# Fitting a nanobody to an exposed hydrophobic patch

An exposed tryptophan, flanked by phenylalanine and aliphatic side chains and rimmed by lysines, poses a mixed chemical problem: a binder has to cover greasy surface while accommodating the charges beside it. Such was the site on this target, an AA1-like domain-containing protein from Sordariomycetidae. All structures and binding effects described here were computed, not measured.

Target sequence: MLSLVQLLTTTLLLYTASSSPVSPRHGDDGPACPAKPPHGGKCWKDILALEWKVHGFDYHASYIFSTPAHQNSWGYVNFNLTNNVVPYTATCSASSNQLSEFFFGTMEYPCTLPSTAPAGSAVSFKFSRPTGQLDIKETIICNENKITGDFVASGAKNLTLTCTNTYYQNPNWTIGQIYSDQEVKCTPVDVTIKPSQIVA

Starting nanobody: QVQLQESGGGLVQPGGSLRLSCAASGSISSISFMGWYRQAPGKQREQVATIISPRFIDYADSVKGRFTISRDNAKNTVYLQMNSLKPEDTAVYYCNAVWWSGSDGPIESWGQGTQVTVSS

Modelled complex:
Amino acid sequence: MLSLVQLLTTTLLLYTASSSPVSPRHGDDGPACPAKPPHGGKCWKDILALEWKVHGFDYHASYIFSTPAHQNSWGYVNFNLTNNVVPYTATCSASSNQLSEFFFGTMEYPCTLPSTAPAGSAVSFKFSRPTGQLDIKETIICNENKITGDFVASGAKNLTLTCTNTYYQNPNWTIGQIYSDQEVKCTPVDVTIKPSQIVA
Amino acid sequence: QVQLQESGGGLVQPGGSLRLSCAASGSISSISFMGWYRQAPGKQREQVATIISPRFIDYADSVKGRFTISRDNAKNTVYLQMNSLKPEDTAVYYCNAVWWSGSDGPIESWGQGTQVTVSS
């Protein structure tokens, strides 16, 4: 018997994160599944339905003391970002060693775009660990038959992260060993973010 | 709620001109896109012109060079100057506005339409 996951991947293909209680209609009649974004259409029309897909949003932090008095602690964010308008994937990452909280939603971090992205394309994010808020800002360049326009889209979503926090202190610590290690690991999440503002 | 009111339609001879206006009223923070669509009897509604900014304007091929869209952002009003009108321009013309208000996606409003008739 084929698994439900295989049925969803074979019949929906690029259909995704719809709520589990809703059974999407399938196949060739077209109304059951969200279609892929239209290609070859006008860019500004695709902007009307702009959505971001956040792939594998990963927060991880390590609080490491090499001695009782010496700390080397870092927080990390990693994810990939796609949308329904552009064909490329943005690679988003950040690290922080800020005291008390690594990500507070005040720092804007640039994402890396492939060389195939049009000049002027940009993606950035902010992340607040206390609220779970992820802010996305993207500049999308539309080039259509000598018409060039820049769209700046922004939006946000509060992520729900499920995290584990483990702690170890070496009771027989000697110099050259790690004194203590606290690890925060969160299960990666996939989310869709809709823009709340688009300016041209 | 946002309401769109078209005006300026009517009967005109071939080669004549009309100027359509569309005013947006109601509780809106800003409108990102404004435009004109038309629907002739027995045909699907088609885009005529869309304005996002003074430098980003899109026209249907059938009206390029004859129609000019403009926008007054302070009044949330869009205009369509229609010159060199042809019988095939006969349709109901609809104003359209699109904006974003929160993460629920775009909000789109349509006017009730204004009739344009081009005949001798």

In the starting model, binder residues F33, T50, I52, F56 and D58 gathered around target W44, and D58 formed a salt bridge with target K42. Binder V98 and W100 lay against target L48, with W100 also reaching the target's C-terminal stretch. This design was the first reference, the best design so far, on which the next variant was built and against which it was judged.

## S29F + I31R

Predicted affinity for S29F + I31R was higher than for the reference. In CDR1, neither serine nor phenylalanine at 29 made steady contact, while R31, unlike the isoleucine, grazed target Q197, I198 and V199. Binder Q47 gained packing against target W44 and binder W100 against Q197, although S32 lost its hydrogen bond to the target I198 backbone. The benefit may therefore have been indirect. Both mutations were carried forward.

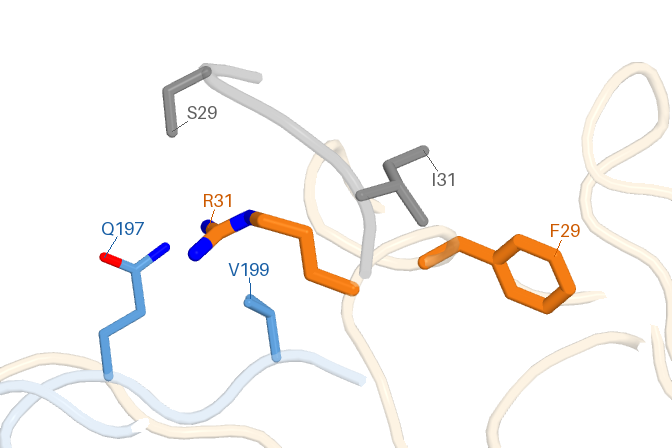
I31R and S29F with target Q197 and V199, showing old side chains in gray, new ones in orange and target residues in blue. In every panel, a dashed line is a polar contact in that particular model; the text follows the consensus of the predictions, so the two can differ.

## T50K + D58M

T50K + D58M was predicted to be a large setback. Both CDR2 positions still touched target W44, but methionine could not reproduce the aspartate's salt bridge to K42 or its hydrogen bond to W44. The pose shifted, and contacts with target I47, L48 and T148 were lost. Removing an acid while adding a base near a target lysine was plausibly unfavorable. The reference stood.

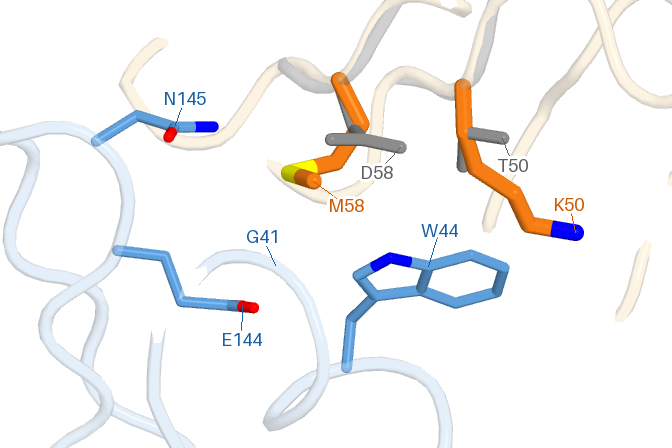
D58M and T50K with target W44, E144 and N145, the old binder superposed on the new pose.

## F56T + S101I

The F56T + S101I variant lost predicted affinity and was dropped. F56 in CDR2 had spread across target W44, C142, I147, T148, G149 and F151, a surface the small, polar threonine only skimmed. In CDR3, position 101 lost its faint contact with target S196. Reduced hydrophobic coverage at 56 seemed the likelier cause.

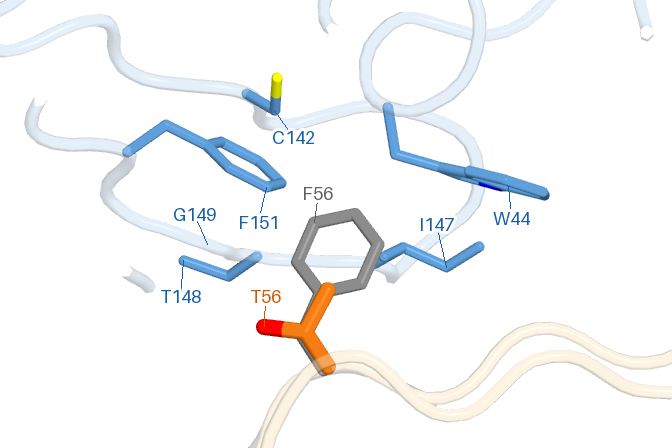
F56T with target W44, C142, I147, T148, G149 and F151.

## T50V + V98Y

T50V + V98Y was expected to come out about level with the reference. Valine met target W44 as threonine had, and the tyrosine in CDR3 kept the contact with target L48. Binder W100 and P106 gained packing, while binder Q47 left W44. The pair appeared to be tolerated without net benefit and was not kept.

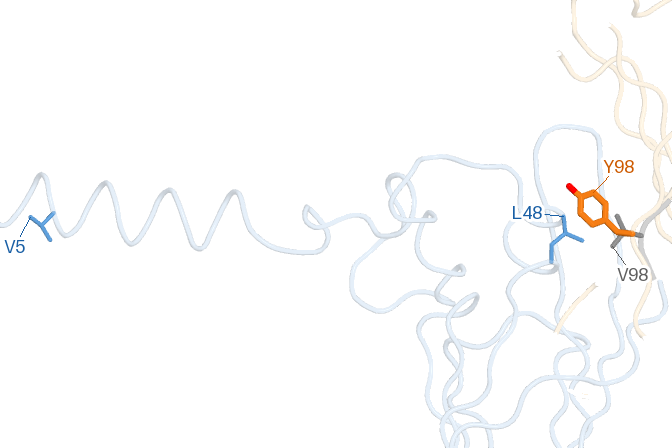
V98Y with target V5 and L48.

## D58N + P106Y

D58N + P106Y was predicted to weaken binding greatly and was rejected. No reliable pose emerged, so the new contacts could not be read. Asparagine removed the charge that had paired with target K42, and tyrosine replaced a CDR3 proline that only brushed target L48 but may have shaped the loop. Either could have been responsible.

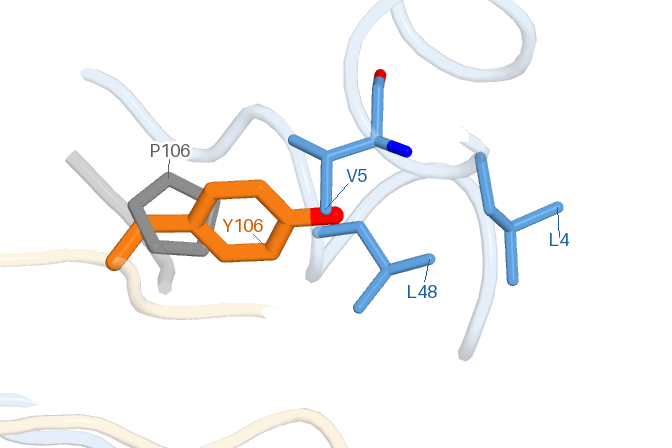
P106Y with target L4, V5 and L48, the variant superposed on the earlier pose.

## S53I + S101Y

For S53I + S101Y, computed affinity was far lower, and the reference stayed. The serines had sat at the margins, S53 of CDR2 near target A200 and S101 near target S196. Bulky replacements may have crowded those edges, but the complex was too uncertain to show it.

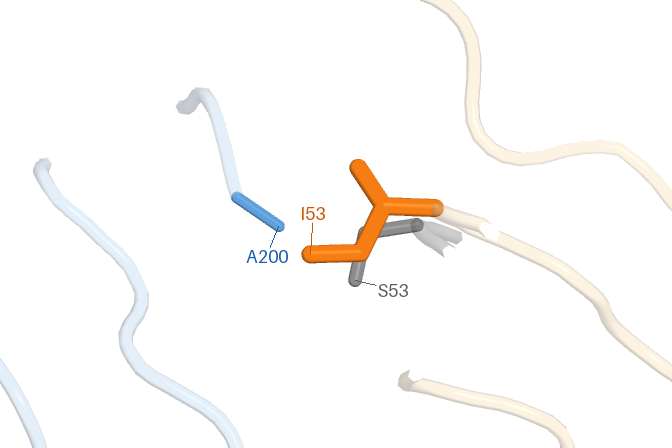
S53I with target A200, the variant superposed on the earlier pose.

## F56L + I107S

F56L + I107S was a predicted improvement and became the reference. Leucine retained packing against target G149 and F151 but gave up the rest of the phenylalanine's footprint. Position 107 in CDR3 had no steady contact before or after. The contacts did not explain the gain, although comparison with threonine suggested that 56 could do without a ring if it remained a sizeable hydrophobe.

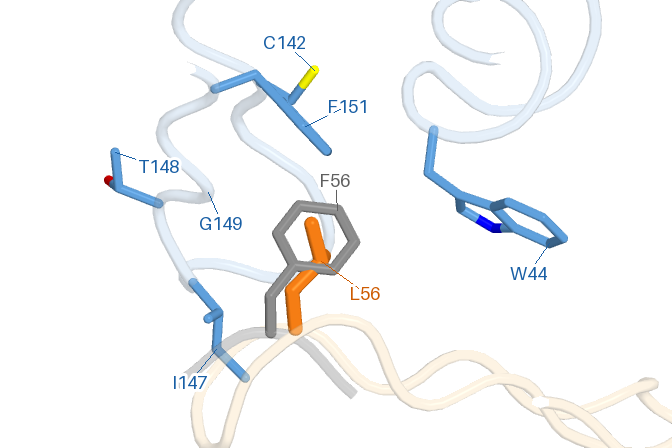
F56L with target W44, C142, I147, T148, G149 and F151.

## I52F + D58W + W100F + S103I

The I52F + D58W + W100F + S103I variant gained affinity in the model, and all four mutations were kept. In CDR2, F52 held the isoleucine's contacts with target W44 and F151 and extended to I47 and L48. W58 gave up the aspartate's salt bridge and hydrogen bond but still lay against target W44. In CDR3, F100 released target L48 and ran along P195 through I198, while I103 only grazed S196.

Binder F33 withdrew from target I47 and F151, and T50 from W44, whereas binder Q47 and S53 picked up target K45 and A200, respectively. The new rings apparently shared out the hydrophobic surface more effectively, though none could be credited alone.

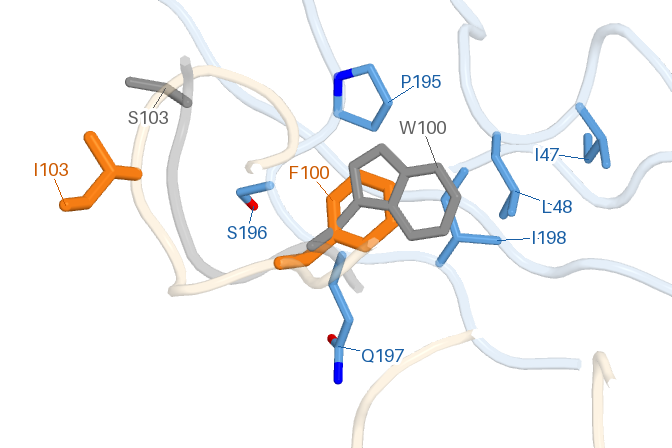
W100F and S103I with target I47, L48 and P195 through I198.

## W58D + I103T

W58D + I103T was expected to fall far behind the reference and was discarded. The restored aspartate touched target W44 without recovering its salt bridge to K42, and residue 103 remained peripheral. The pose moved, separating binder Q47 from target K45 and F100 from target Q197. Aspartate at 58 seemed to suit the earlier interface better than this remodelled one.

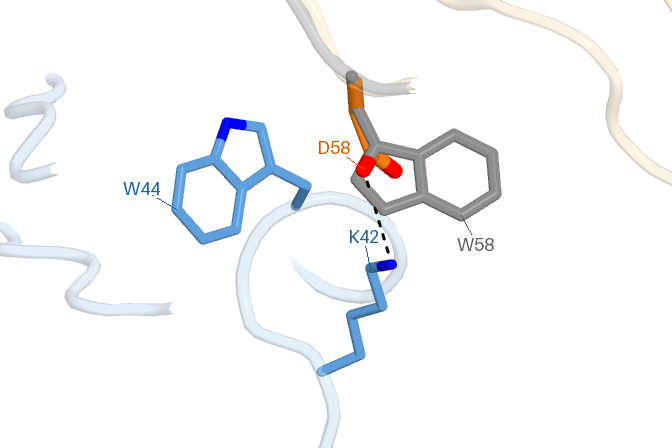
W58D with target K42 and W44, the old binder superposed on the new pose.

## F33V + I103Y

F33V + I103Y was predicted to weaken binding and was not retained. F33 in CDR1 had spanned target L48 and I198, whereas valine reached only L48. Y103 made only glancing contact with target P195 and S196. A new hydrogen bond from binder S53 to the target A200 backbone apparently did not compensate for the shorter reach.

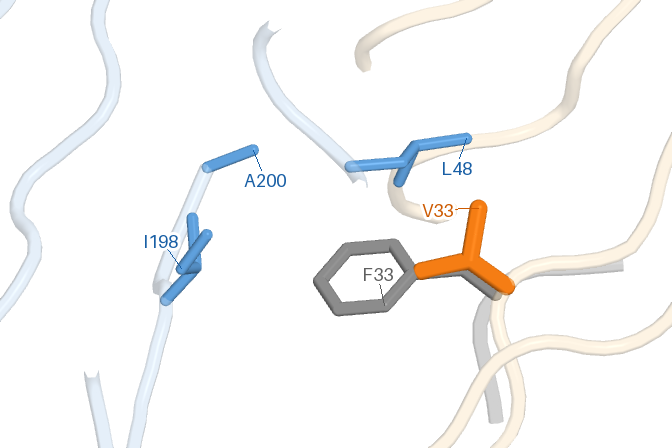
F33V with target L48, I198 and A200.

## F33T + S101N + G102K + D104Y

Modelled affinity for F33T + S101N + G102K + D104Y was far lower, leaving the reference in place. Threonine, like valine, kept target L48 and lost I198. In CDR3, N101 and Y104 stayed marginal while K102 settled against target S196, and elsewhere binder Q47 gained a hydrogen bond to the target K45 backbone. Losing the ring, and perhaps the glycine's flexibility, may have outweighed such additions.

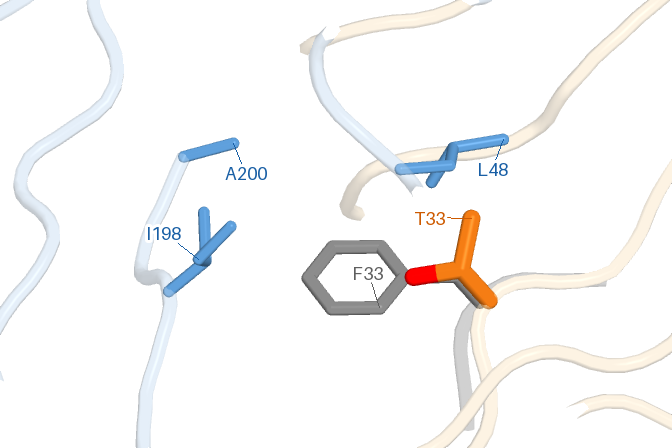
F33T with target L48, I198 and A200.

## F52L + L56V

F52L + L56V was a large predicted setback and was set aside. Together, these CDR2 residues had covered target W44, I47, L48, G149 and F151. Shrinking both probably left the patch underfilled, although the variant could not be placed reliably enough to confirm this.

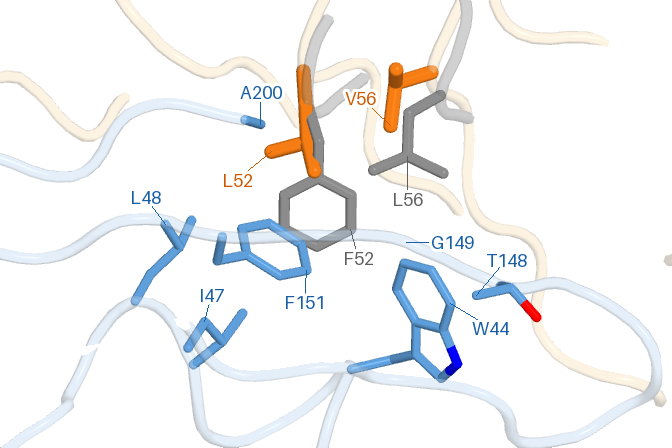
F52L and L56V with target W44, I47, L48, G149 and F151, the variant superposed on the earlier pose.

## F33V + W58Y + F100H + P106V

The F33V + W58Y + F100H + P106V variant lost much of its predicted affinity and was rejected. Aromatic residues that had covered target W44, L48 and P195 through I198 became smaller or more polar, and CDR3 lost its proline. With no trustworthy pose, a cumulative loss of packing was only a plausible reading.

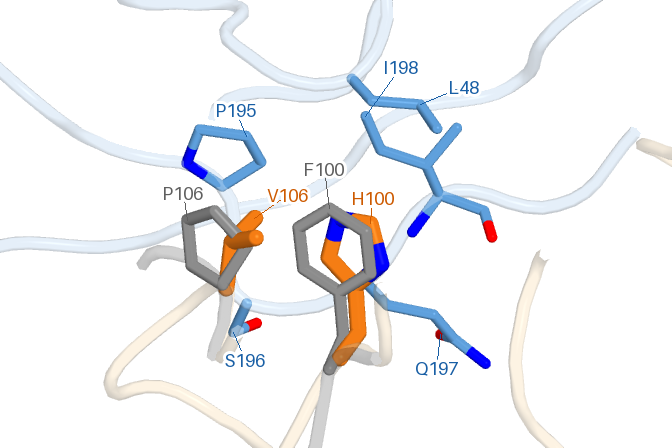
F100H and P106V with target L48 and P195 through I198, the variant superposed on the earlier pose.

## F52W + L56V + F100M + G105D

F52W + L56V + F100M + G105D was expected to trail the reference by a wide margin and was not kept. Its binding mode was unresolved. Tryptophan may have been too large for the space F52 occupied beside target W44 and F151, but the variant also shortened L56, removed the ring at 100 and put a charge on a loop position near target K194.

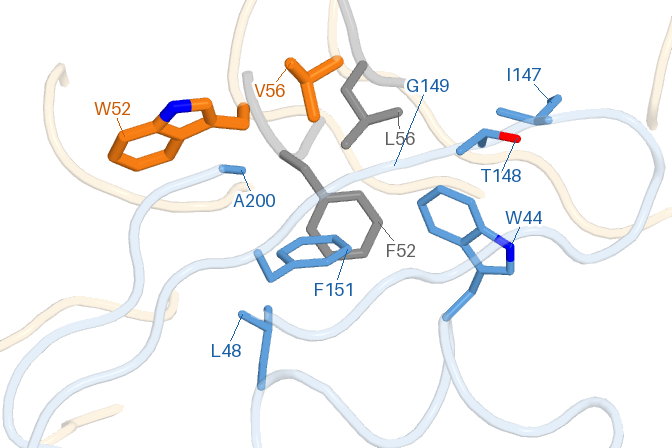
L56V and F52W with target W44, L48, G149 and F151, the variant superposed on the earlier pose.

## W58M + D104E

W58M + D104E was predicted to weaken binding, so the reference held. D104 had scarcely reached target K194, whereas the longer glutamate packed against it, hydrogen bonded to its backbone and formed a salt bridge with target K157. Methionine still touched target W44, but presumably offered less than the broad indole had. Exposed polar contacts pay a desolvation cost and may have returned little.

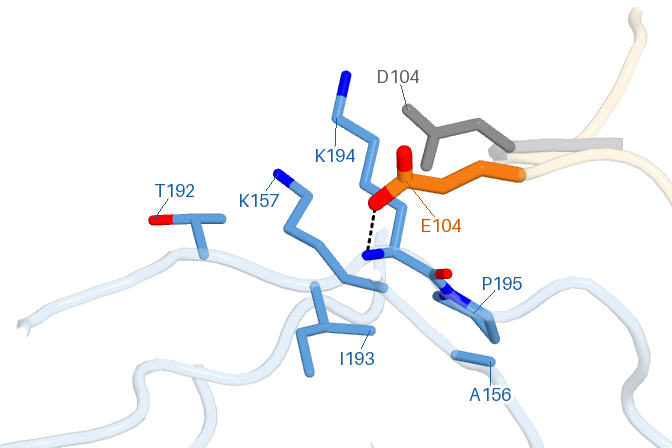
D104E with target K157, I193, K194 and P195.

## F52I + W58Y + V98F + F100Q

Predicted affinity for F52I + W58Y + V98F + F100Q was far lower, and the variant was dropped without yielding a dependable pose. It reduced the side chains around target W44, added bulk beside target L48 and put a polar amide where F100 had covered target P195 and I198. These effects could not be separated.

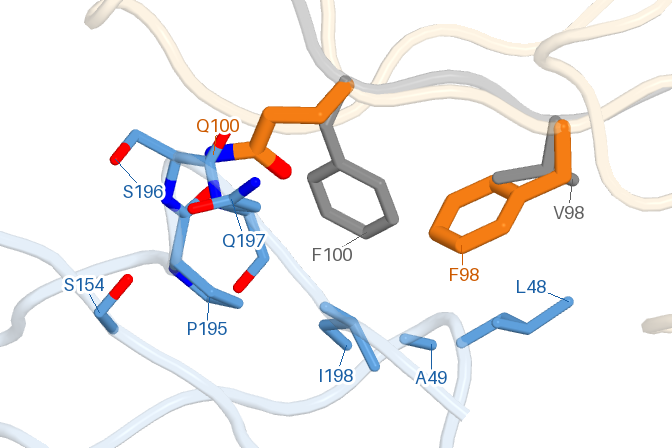
F100Q and V98F with target L48 and P195 through I198, the variant superposed on the earlier pose.

## I57L + F100G + G102S + G105D

I57L + F100G + G102S + G105D was computed to be a severe setback and was not adopted. Binder I57, G102 and G105 had made only slight contact, whereas glycine at 100 deleted the side chain lying along target P195 through I198. That loss was the obvious suspect, but rearranging glycines could also have reshaped CDR3, and the model gave no credible placement.

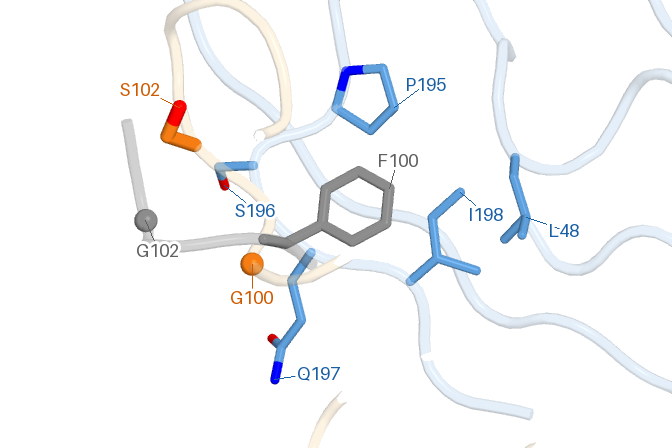
F100G and G102S with target L48 and P195 through I198, the variant superposed on the earlier pose.

## The resulting design and what the target wants

The best design combined S29F + I31R, F56L + I107S and I52F + D58W + W100F + S103I. It was predicted to bind far better than the starting nanobody, with a confidently modelled interface.

Final nanobody: QVQLQESGGGLVQPGGSLRLSCAASGSIFSRSFMGWYRQAPGKQREQVATIFSPRLIWYADSVKGRFTISRDNAKNTVYLQMNSLKPEDTAVYYCNAVWFSGIDGPSESWGQGTQVTVSS

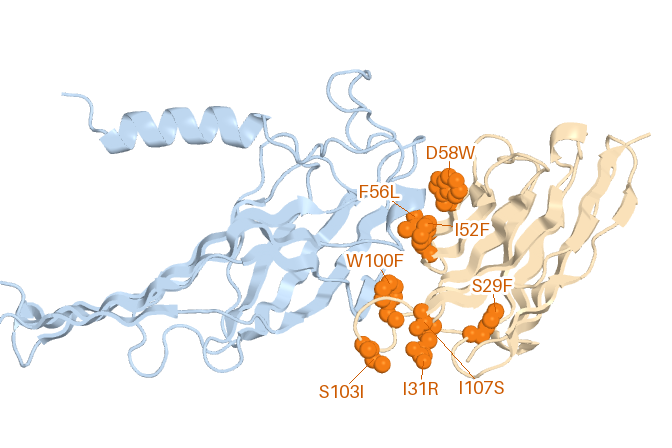
The final complex, with the target in pale blue, the binder in pale orange and side chains differing from the start as orange spheres.

The predictions favored broad hydrophobic coverage from all three CDRs. In CDR2, that meant phenylalanine at 52 across target W44, I47, L48 and F151, leucine at 56 against W44, G149 and F151, and tryptophan at 58 on W44. Phenylalanine at binder position 33 bridged target L48 and I198, and another at 100 followed P195 through I198. Binder Q47, S53 and V98 supplied supporting contacts with target K45, A200 and L48, respectively.

Because mutations always came in groups, these preferences remained inferences. The predictions argued against making the core side chains smaller or more polar, returning to aspartate at 58 once its neighbors had changed, or trading aromatic packing for salt bridges at the rim. Variants that replaced the glycines or proline of CDR3 also fared poorly. What the models favored was keeping that loop's backbone character and fitting well-sized nonpolar side chains over target W44, L48, F151 and I198.